Client: The target is immunity protein Imm1 from Saccharothrix.

Target sequence: MATWTDFVPGTEWERATHEVELASRAEVREFVDLLAWPNTSEAVLMHTARPLRTNEFTGEVGSDHHVVVGFFKGFGYVEYTDTDQVSRIVGDLSSPEWRTTVSDHFPPGTGVSPATLIALIDEFRVTATRPTIVQWRHASAG

Starting minibinder: MRRKPNTRGKPYIEVRPLDPGTLEGIELIFEMKMHKLYLELIKTGDKKKAKKVIKKMRKAVKEFEKNLEEYYKKQ

This is the structural model for those sequences.
Amino acid sequence: MATWTDFVPGTEWERATHEVELASRAEVREFVDLLAWPNTSEAVLMHTARPLRTNEFTGEVGSDHHVVVGFFKGFGYVEYTDTDQVSRIVGDLSSPEWRTTVSDHFPPGTGVSPATLIALIDEFRVTATRPTIVQWRHASAG
Amino acid sequence: MRRKPNTRGKPYIEVRPLDPGTLEGIELIFEMKMHKLYLELIKTGDKKKAKKVIKKMRKAVKEFEKNLEEYYKKQ
Repeated sequence: MATWTDFVPGTEWERATHEVELASRAEVREFVDLLAWPNTSEAVLMHTARPLRTNEFTGEVGSDHHVVVGFFKGFGYVEYTDTDQVSRIVGDLSSPEWRTTVSDHFPPGTGVSPATLIALIDEFRVTATRPTIVQWRHASAG
Repeated sequence: MRRKPNTRGKPYIEVRPLDPGTLEGIELIFEMKMHKLYLELIKTGDKKKAKKVIKKMRKAVKEFEKNLEEYYKKQ
């Protein structure tokens, strides 16, 4: 049973799109706190300052990047994708392997503390580029 | 996937749930998988590796169709 798409307690069973906008560090902290609740799905972060990308097959215009964030067993996990790369964090060695609900795979040692996740997302908010507060390793698509 | 227009005038981060129980989530999962596979495809110089990537793309399309079928069953 997927229960994300609702950051408001009391409606957690509802599968509805819920738009959340992060424009400050305080909002980033609030988001990470909510992400850590049980039964919260992964989220995709997209920065409005980055350029759009045209799909060459359909002509549809969309994001040139995707930052997947999730929370598992006390650790935050991030996969950063843009037009040049797919990368995952070199994180805390004690962080467990996580196979997500959407078939993504985070090997052991790729998670970070909630405090680090907040700082990472806030840096992305400010710079619109891959955060520098952590080390990254290239990830293949499969 | 299409980003909504920026109505705030200043940059911010949009957050979307990655949830296959919604149409938006199904589309987003598929678009993300295809983007990553496209990056892998254009970086390979090997026909055998390219065939493996194309096979993965076919699998992603089948998963997308399955997610849509399951979504519409609940309508």

Consultant: All structures and binding changes here are computed rather than measured, reflecting how a structure prediction model rates each variant's interface.

Client: The first trial makes H35L and K36R in the binder's first helix. H35 rests against target R53 and T81, while K36 touches target V86 and forms salt bridges with E79 and D104. What happens?

Consultant: The pair is predicted to be deleterious, so the starting design remains the current lead. L35 only grazes target R53 and H66, and R36 keeps target E79 and V86 but loses D104. Losing either the ring or that salt bridge could be responsible.

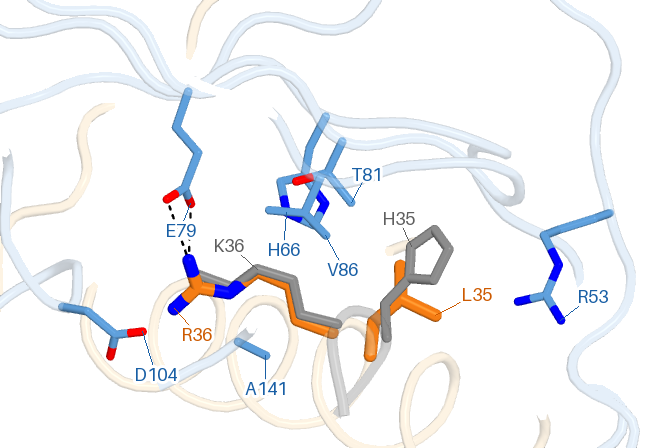
H35L and K36R near target R53, H66, E79 and D104, with old side chains gray, new ones orange and target residues blue. Dashes in these pictures mark polar contacts in a single prediction; the text follows the consensus of the predictions, so the two can differ.

Client: What about N6V with V15L? Binder loop residue N6 touches target T48, and strand residue V15 sits among target W4, V20, L22, F31 and L45.

Consultant: The modelled interaction gets much weaker. V6 has no stable contact, and L15 keeps its hydrophobic neighbors but loses a backbone hydrogen bond to target V20. The larger leucine may disturb strand pairing, though N6V could also contribute.

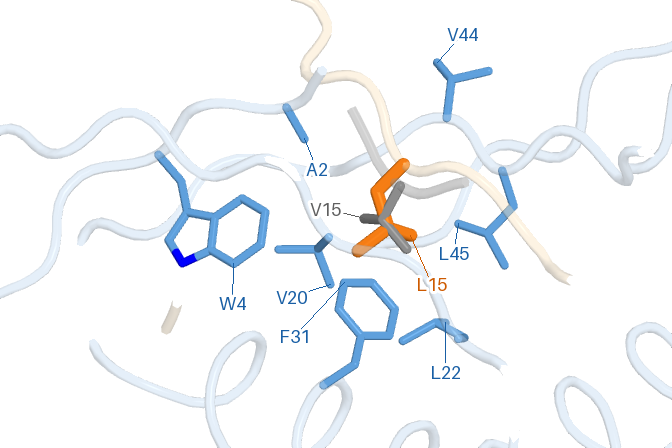
V15L among target W4, V20, L22, F31 and L45.

Client: And H35F with Y38Q in the first helix? H35 contacts target R53 and T81, while Y38 only brushes target R53 and E56.

Consultant: This is computed to be favorable and becomes the current lead. F35 lies against target D64, H66 and T81, while Q38 hydrogen-bonds to target N55 and touches F57. The phenyl ring may fill its site better and glutamine may add useful contacts, but their contributions cannot be separated.

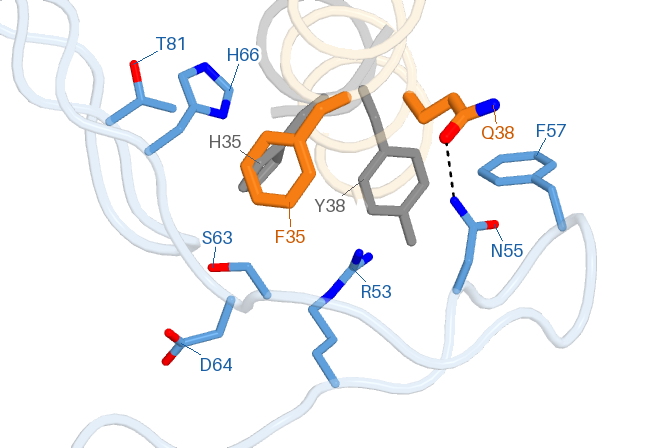
H35F and Y38Q with target N55, F57, D64, H66 and T81.

Client: How do M1N and R3M fare at the binder's N-terminus? M1 touches target V44, M46 and H66 and pairs with the S63 backbone. R3 contacts target M46, T48 and L52 and bonds to the H47 and R50 backbones.

Consultant: They are predicted to be neutral and are not kept. N1 touches target G62, and M3 lies against target M46, H47, T48 and S63. The hydrogen bonds of this tail appear dispensable.

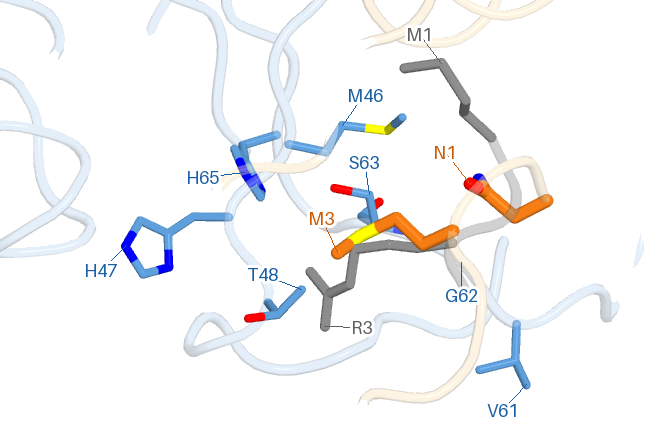
M1N and R3M near target M46, H47, T48, G62 and S63.

Client: What does G21D do? This binder loop glycine just grazes target R15.

Consultant: The modelled interaction is essentially unchanged, so glycine stays. D21 forms a salt bridge with target R15, but the attraction may only repay the cost of shedding water.

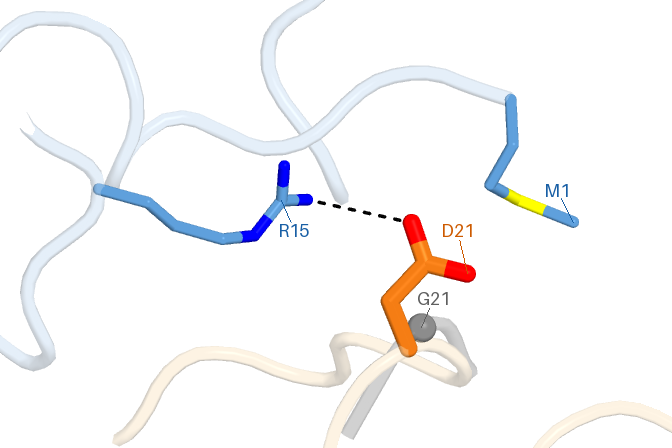
G21D near target M1 and R15.

Client: And M32V, where the helix methionine contacts target V44, H66 and V68?

Consultant: That brings a predicted gain, and V32 joins F35 and Q38 in the current lead. Valine retains only target V44, but binder K33, F35 and K36 add contacts with target V102, H65 and E79, respectively. A shorter side chain may let the helix settle more snugly.

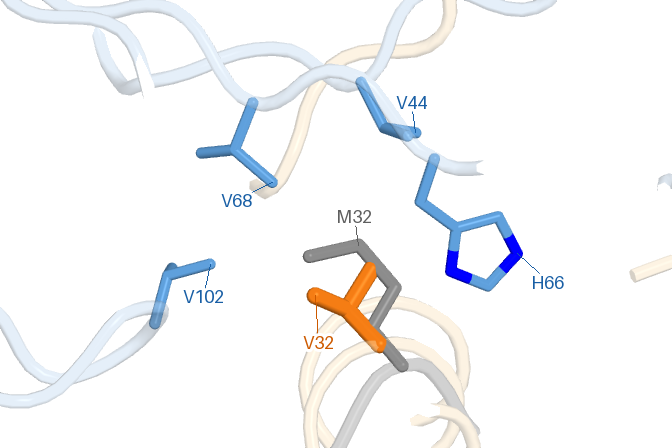
M32V beside target V44, H66, V68 and V102.

Client: What about I13P with K36R? Binder I13 pairs with the backbone of target L22 and nestles against L45, H47, F124 and R125. K36 bridges to target E79 and touches T81, V86 and A141.

Consultant: The predicted loss is large, and the pair is dropped. The binder can no longer be placed reliably. Proline lacks the amide hydrogen used in strand pairing, making it the likelier cause, although K36R also appears in an earlier predicted loss.

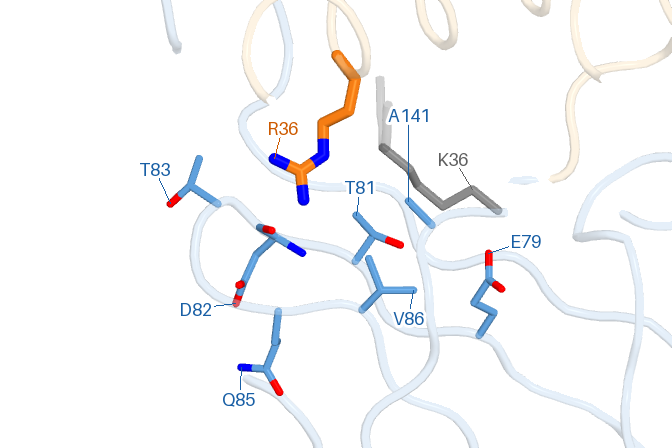
K36R laid onto the earlier design's pose, near target E79, T81, V86 and A141.

Client: How does E31D fare? This helix glutamate has only a glancing contact with target H66.

Consultant: It is computed to make no real difference, so the current lead stands. D31 also just grazes target H66, suggesting that length matters little at this peripheral position.

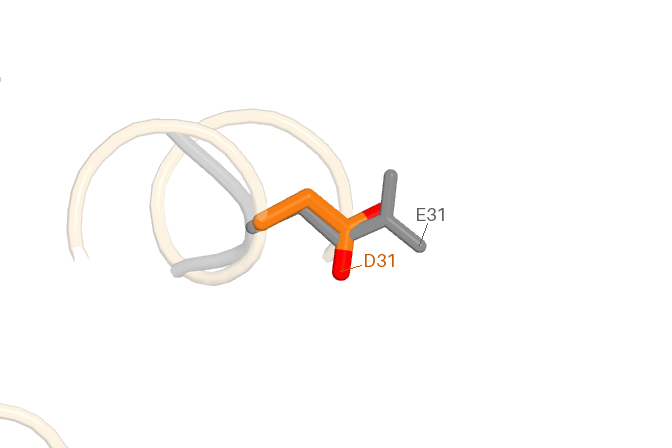
E31D, with no target residue close enough to be drawn.

Client: And G21N? In the current lead, that glycine has no stable target contact.

Consultant: The swap is predicted to be neutral and is set aside. N21 finds no steady partner either, which fits a loop position contributing little.

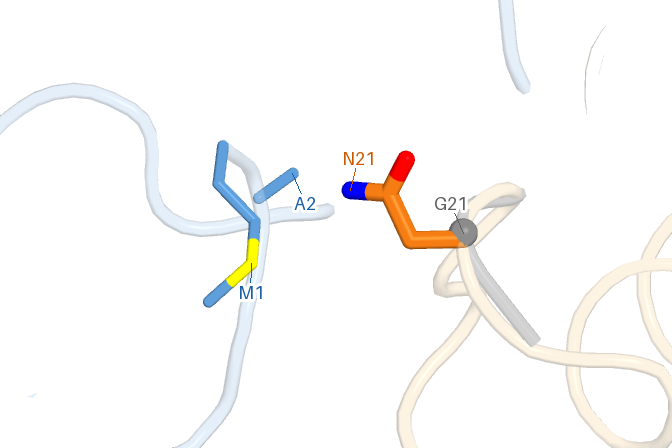
G21N near target M1 and A2.

Client: What if E14Q accompanies E31D? Binder E14 pairs with the backbone of target M46, and E31 skims target H66.

Consultant: There is no predicted gain or loss, and neither is kept. Q14 preserves the backbone bond and adds contact with target T48, while D31 remains marginal. Strand pairing probably matters more than charge at position 14.

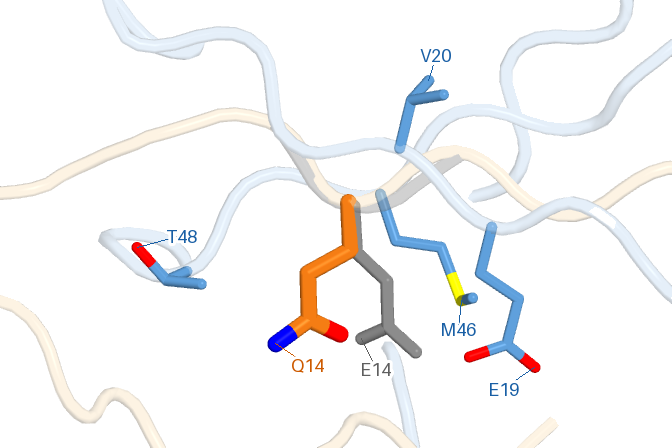
E14Q near target E19, V20, M46 and T48.

Client: What about I42K, where the helix isoleucine leans on target E56 and F57?

Consultant: The modelled interaction holds level, so isoleucine stays. K42 forms a salt bridge with target E56 but leaves F57, plausibly an even trade of hydrophobic contact for charge pairing.

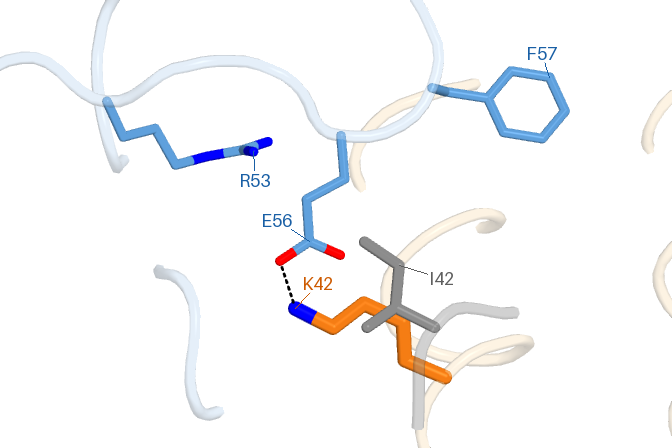
I42K beside target R53, E56 and F57.

Client: And R3K? Binder R3 now touches target M46, T48, L52 and S63 and bonds to the H47 and R50 backbones.

Consultant: Predicted binding is about the same, leaving the current lead in place. K3 bonds to the backbones of target T48 and R50 and still touches L52, so this loop seems to accommodate either side chain.

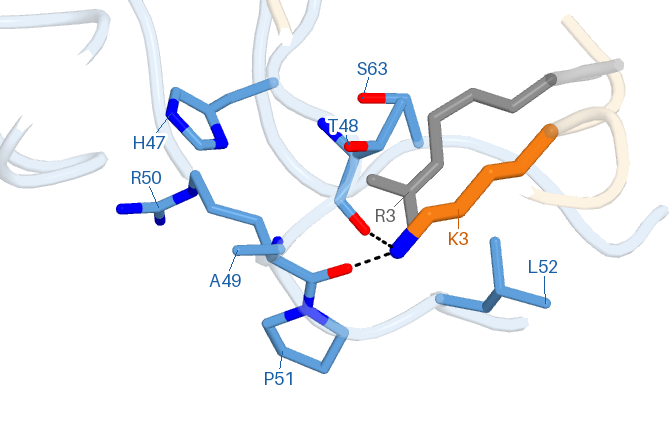
R3K near target H47, T48, R50 and L52.

Client: What does K74W do? That lysine, in the binder's second helix, has no steady target partner.

Consultant: It is computed to be neutral and is not adopted. W74 makes no lasting contact either, so its large ring presumably has nothing to offer the interface.

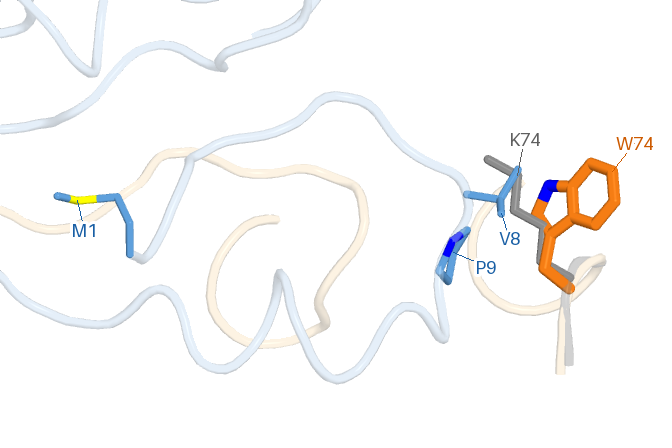
K74W with target M1, V8 and P9.

Client: How about R3N with I13L? R3 bonds to the target backbone at H47 and R50, and I13 sits among target L22, L45, H47, F124 and R125.

Consultant: The modelled interaction hardly changes, and the current lead stays. N3 only brushes target L52 and G62. L13 loses target L45 but keeps the other neighbors and the L22 backbone bond. Unlike proline, leucine can apparently supply both hydrophobic bulk and strand pairing.

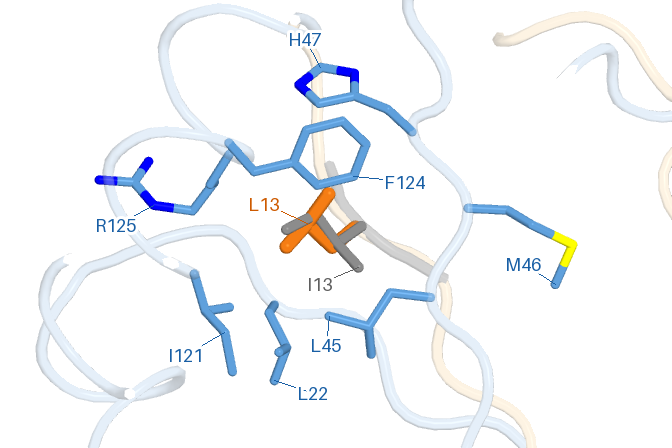
I13L among target L22, L45, H47, F124 and R125.

Client: And D19A with F35Y? Binder loop residue D19 touches target T3 near the similarly charged D6, while F35 contacts target D64, H65, H66 and T81.

Consultant: Together they are predicted to be neutral, so neither carries forward. A19 sheds the charge and grazes target S41. Y35 keeps most of the ring's contacts and hydrogen-bonds to the backbone of target D64. Either aromatic ring seems to suit this site.

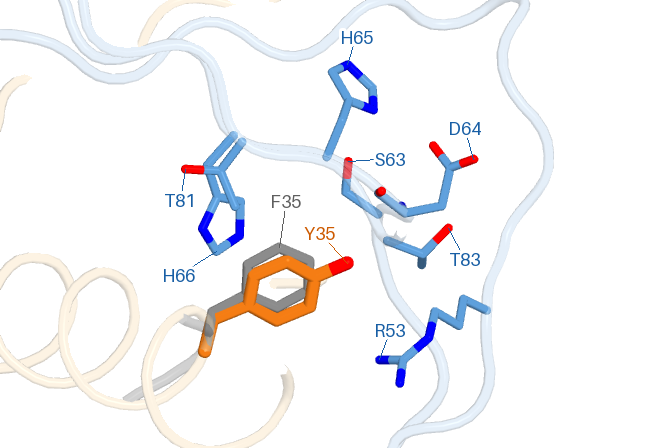
F35Y beside target D64, H65, H66 and T81.

Client: What about R16E with E31A? Strand residue R16 pairs with the backbone of target V44 and touches M46, and E31 brushes target H66.

Consultant: No clear change is predicted, and both are left out. E16 loses target M46 and sits near the negative E19, yet retains its backbone bond, which may be what counts. A31 still skims target H66.

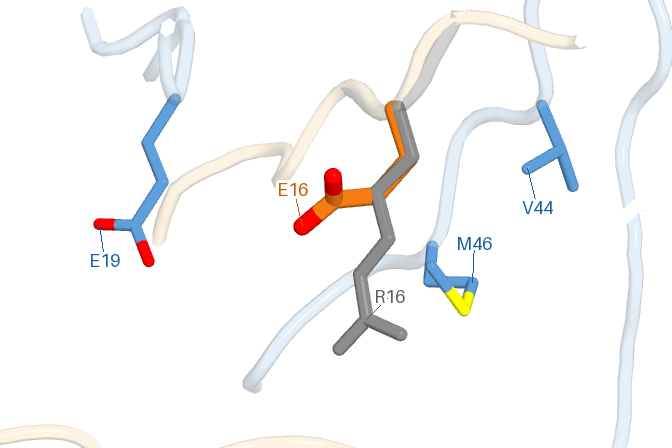
R16E near target E19, V44 and M46.

Client: How do P17K and K43R fare? P17 ends the binder strand against target W4, and helix residue K43 bonds to the backbone of target T83.

Consultant: The computed effect is neutral, so the current lead holds. K17 touches target W4, T5 and S41, and R43 keeps the same bond. The added surface contacts appear to be worth little.

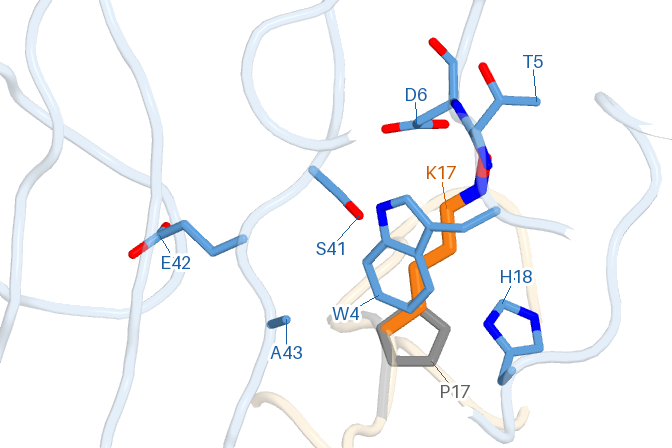
P17K near target W4, T5 and S41.

Client: And L18A with Q38M? Binder L18 pairs with the backbone of target E42 and touches A43, V44, V68 and V102. Q38 bonds to target N55 and contacts F57.

Consultant: The modelled interaction stays about as strong, and neither swap is kept. A18 retains only the backbone bond, and M38 only target F57. Binder L28 and V32 pick up target V44 and V102, respectively, perhaps compensating, but the contacts do not fully explain this tolerance.

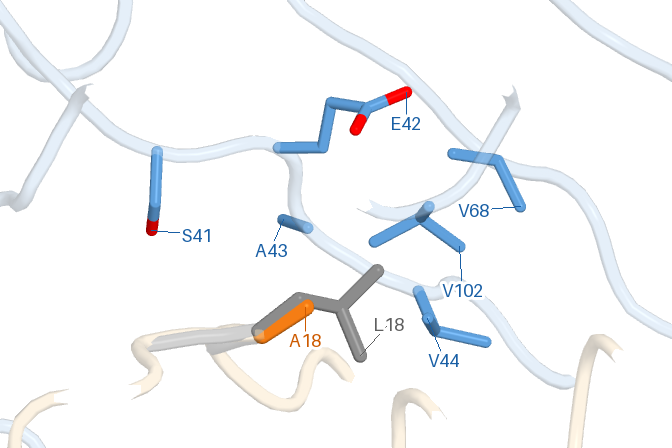
L18A near target E42, A43, V44, V68 and V102.

Client: What about E14D with F35P? E14 pairs with the backbone of target M46, and F35 lies against target D64, H65, H66 and T81.

Consultant: This is computed to be strongly unfavorable and is discarded. No reliable bound arrangement emerges. Proline removes the aromatic ring and probably distorts the helix, while aspartate tends to suit strands poorly, so either could contribute.

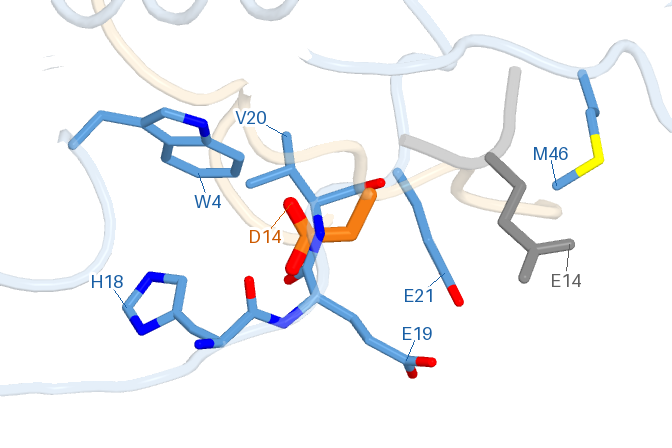
E14D laid onto the earlier design's pose, near target E19, V20, E21 and M46.

Client: Which design comes out best overall?

Consultant: The current lead, carrying M32V, H35F and Y38Q. Its interface is confidently modelled, and it is predicted to bind better than the start.

Final sequence: MRRKPNTRGKPYIEVRPLDPGTLEGIELIFEVKMFKLQLELIKTGDKKKAKKVIKKMRKAVKEFEKNLEEYYKKQ

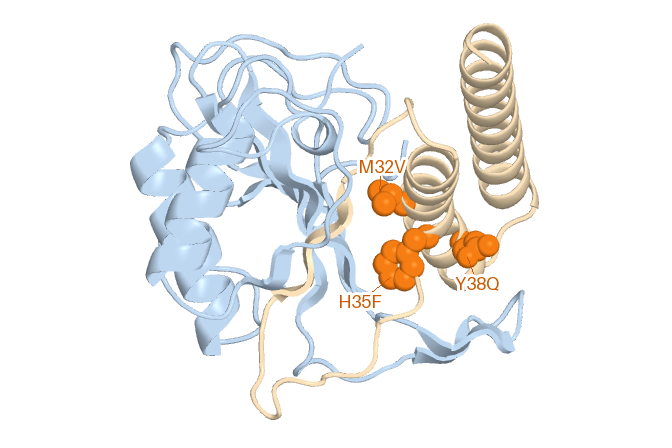
The whole final complex, with the target pale blue, the binder pale orange and the changed side chains as orange spheres.

Client: So what does this target want from a binder?

Consultant: The predictions favor a binder strand, around positions 12 to 18, whose backbone pairs with target V20 and L22 on one side and E42, V44, M46 and T48 on the other. Isoleucine or leucine suits binder position 13, and valine suits the hydrophobic pocket at 15.

Along the binder's first helix, they favor compact valine at 32, the only gain traced to a single swap, and phenylalanine or tyrosine at 35. Lysine at 36 pairs with target E79, and glutamine or methionine at 38 reaches target F57.

They argue against proline at binder positions 13 and 35, and suggest caution with V15L, N6V, E14D, H35L and K36R, although all of these appear only in paired swaps. Extra salt bridges at the rim, and the swaps tried at binder positions 1, 3, 21, 31 and 74, offer no predicted benefit.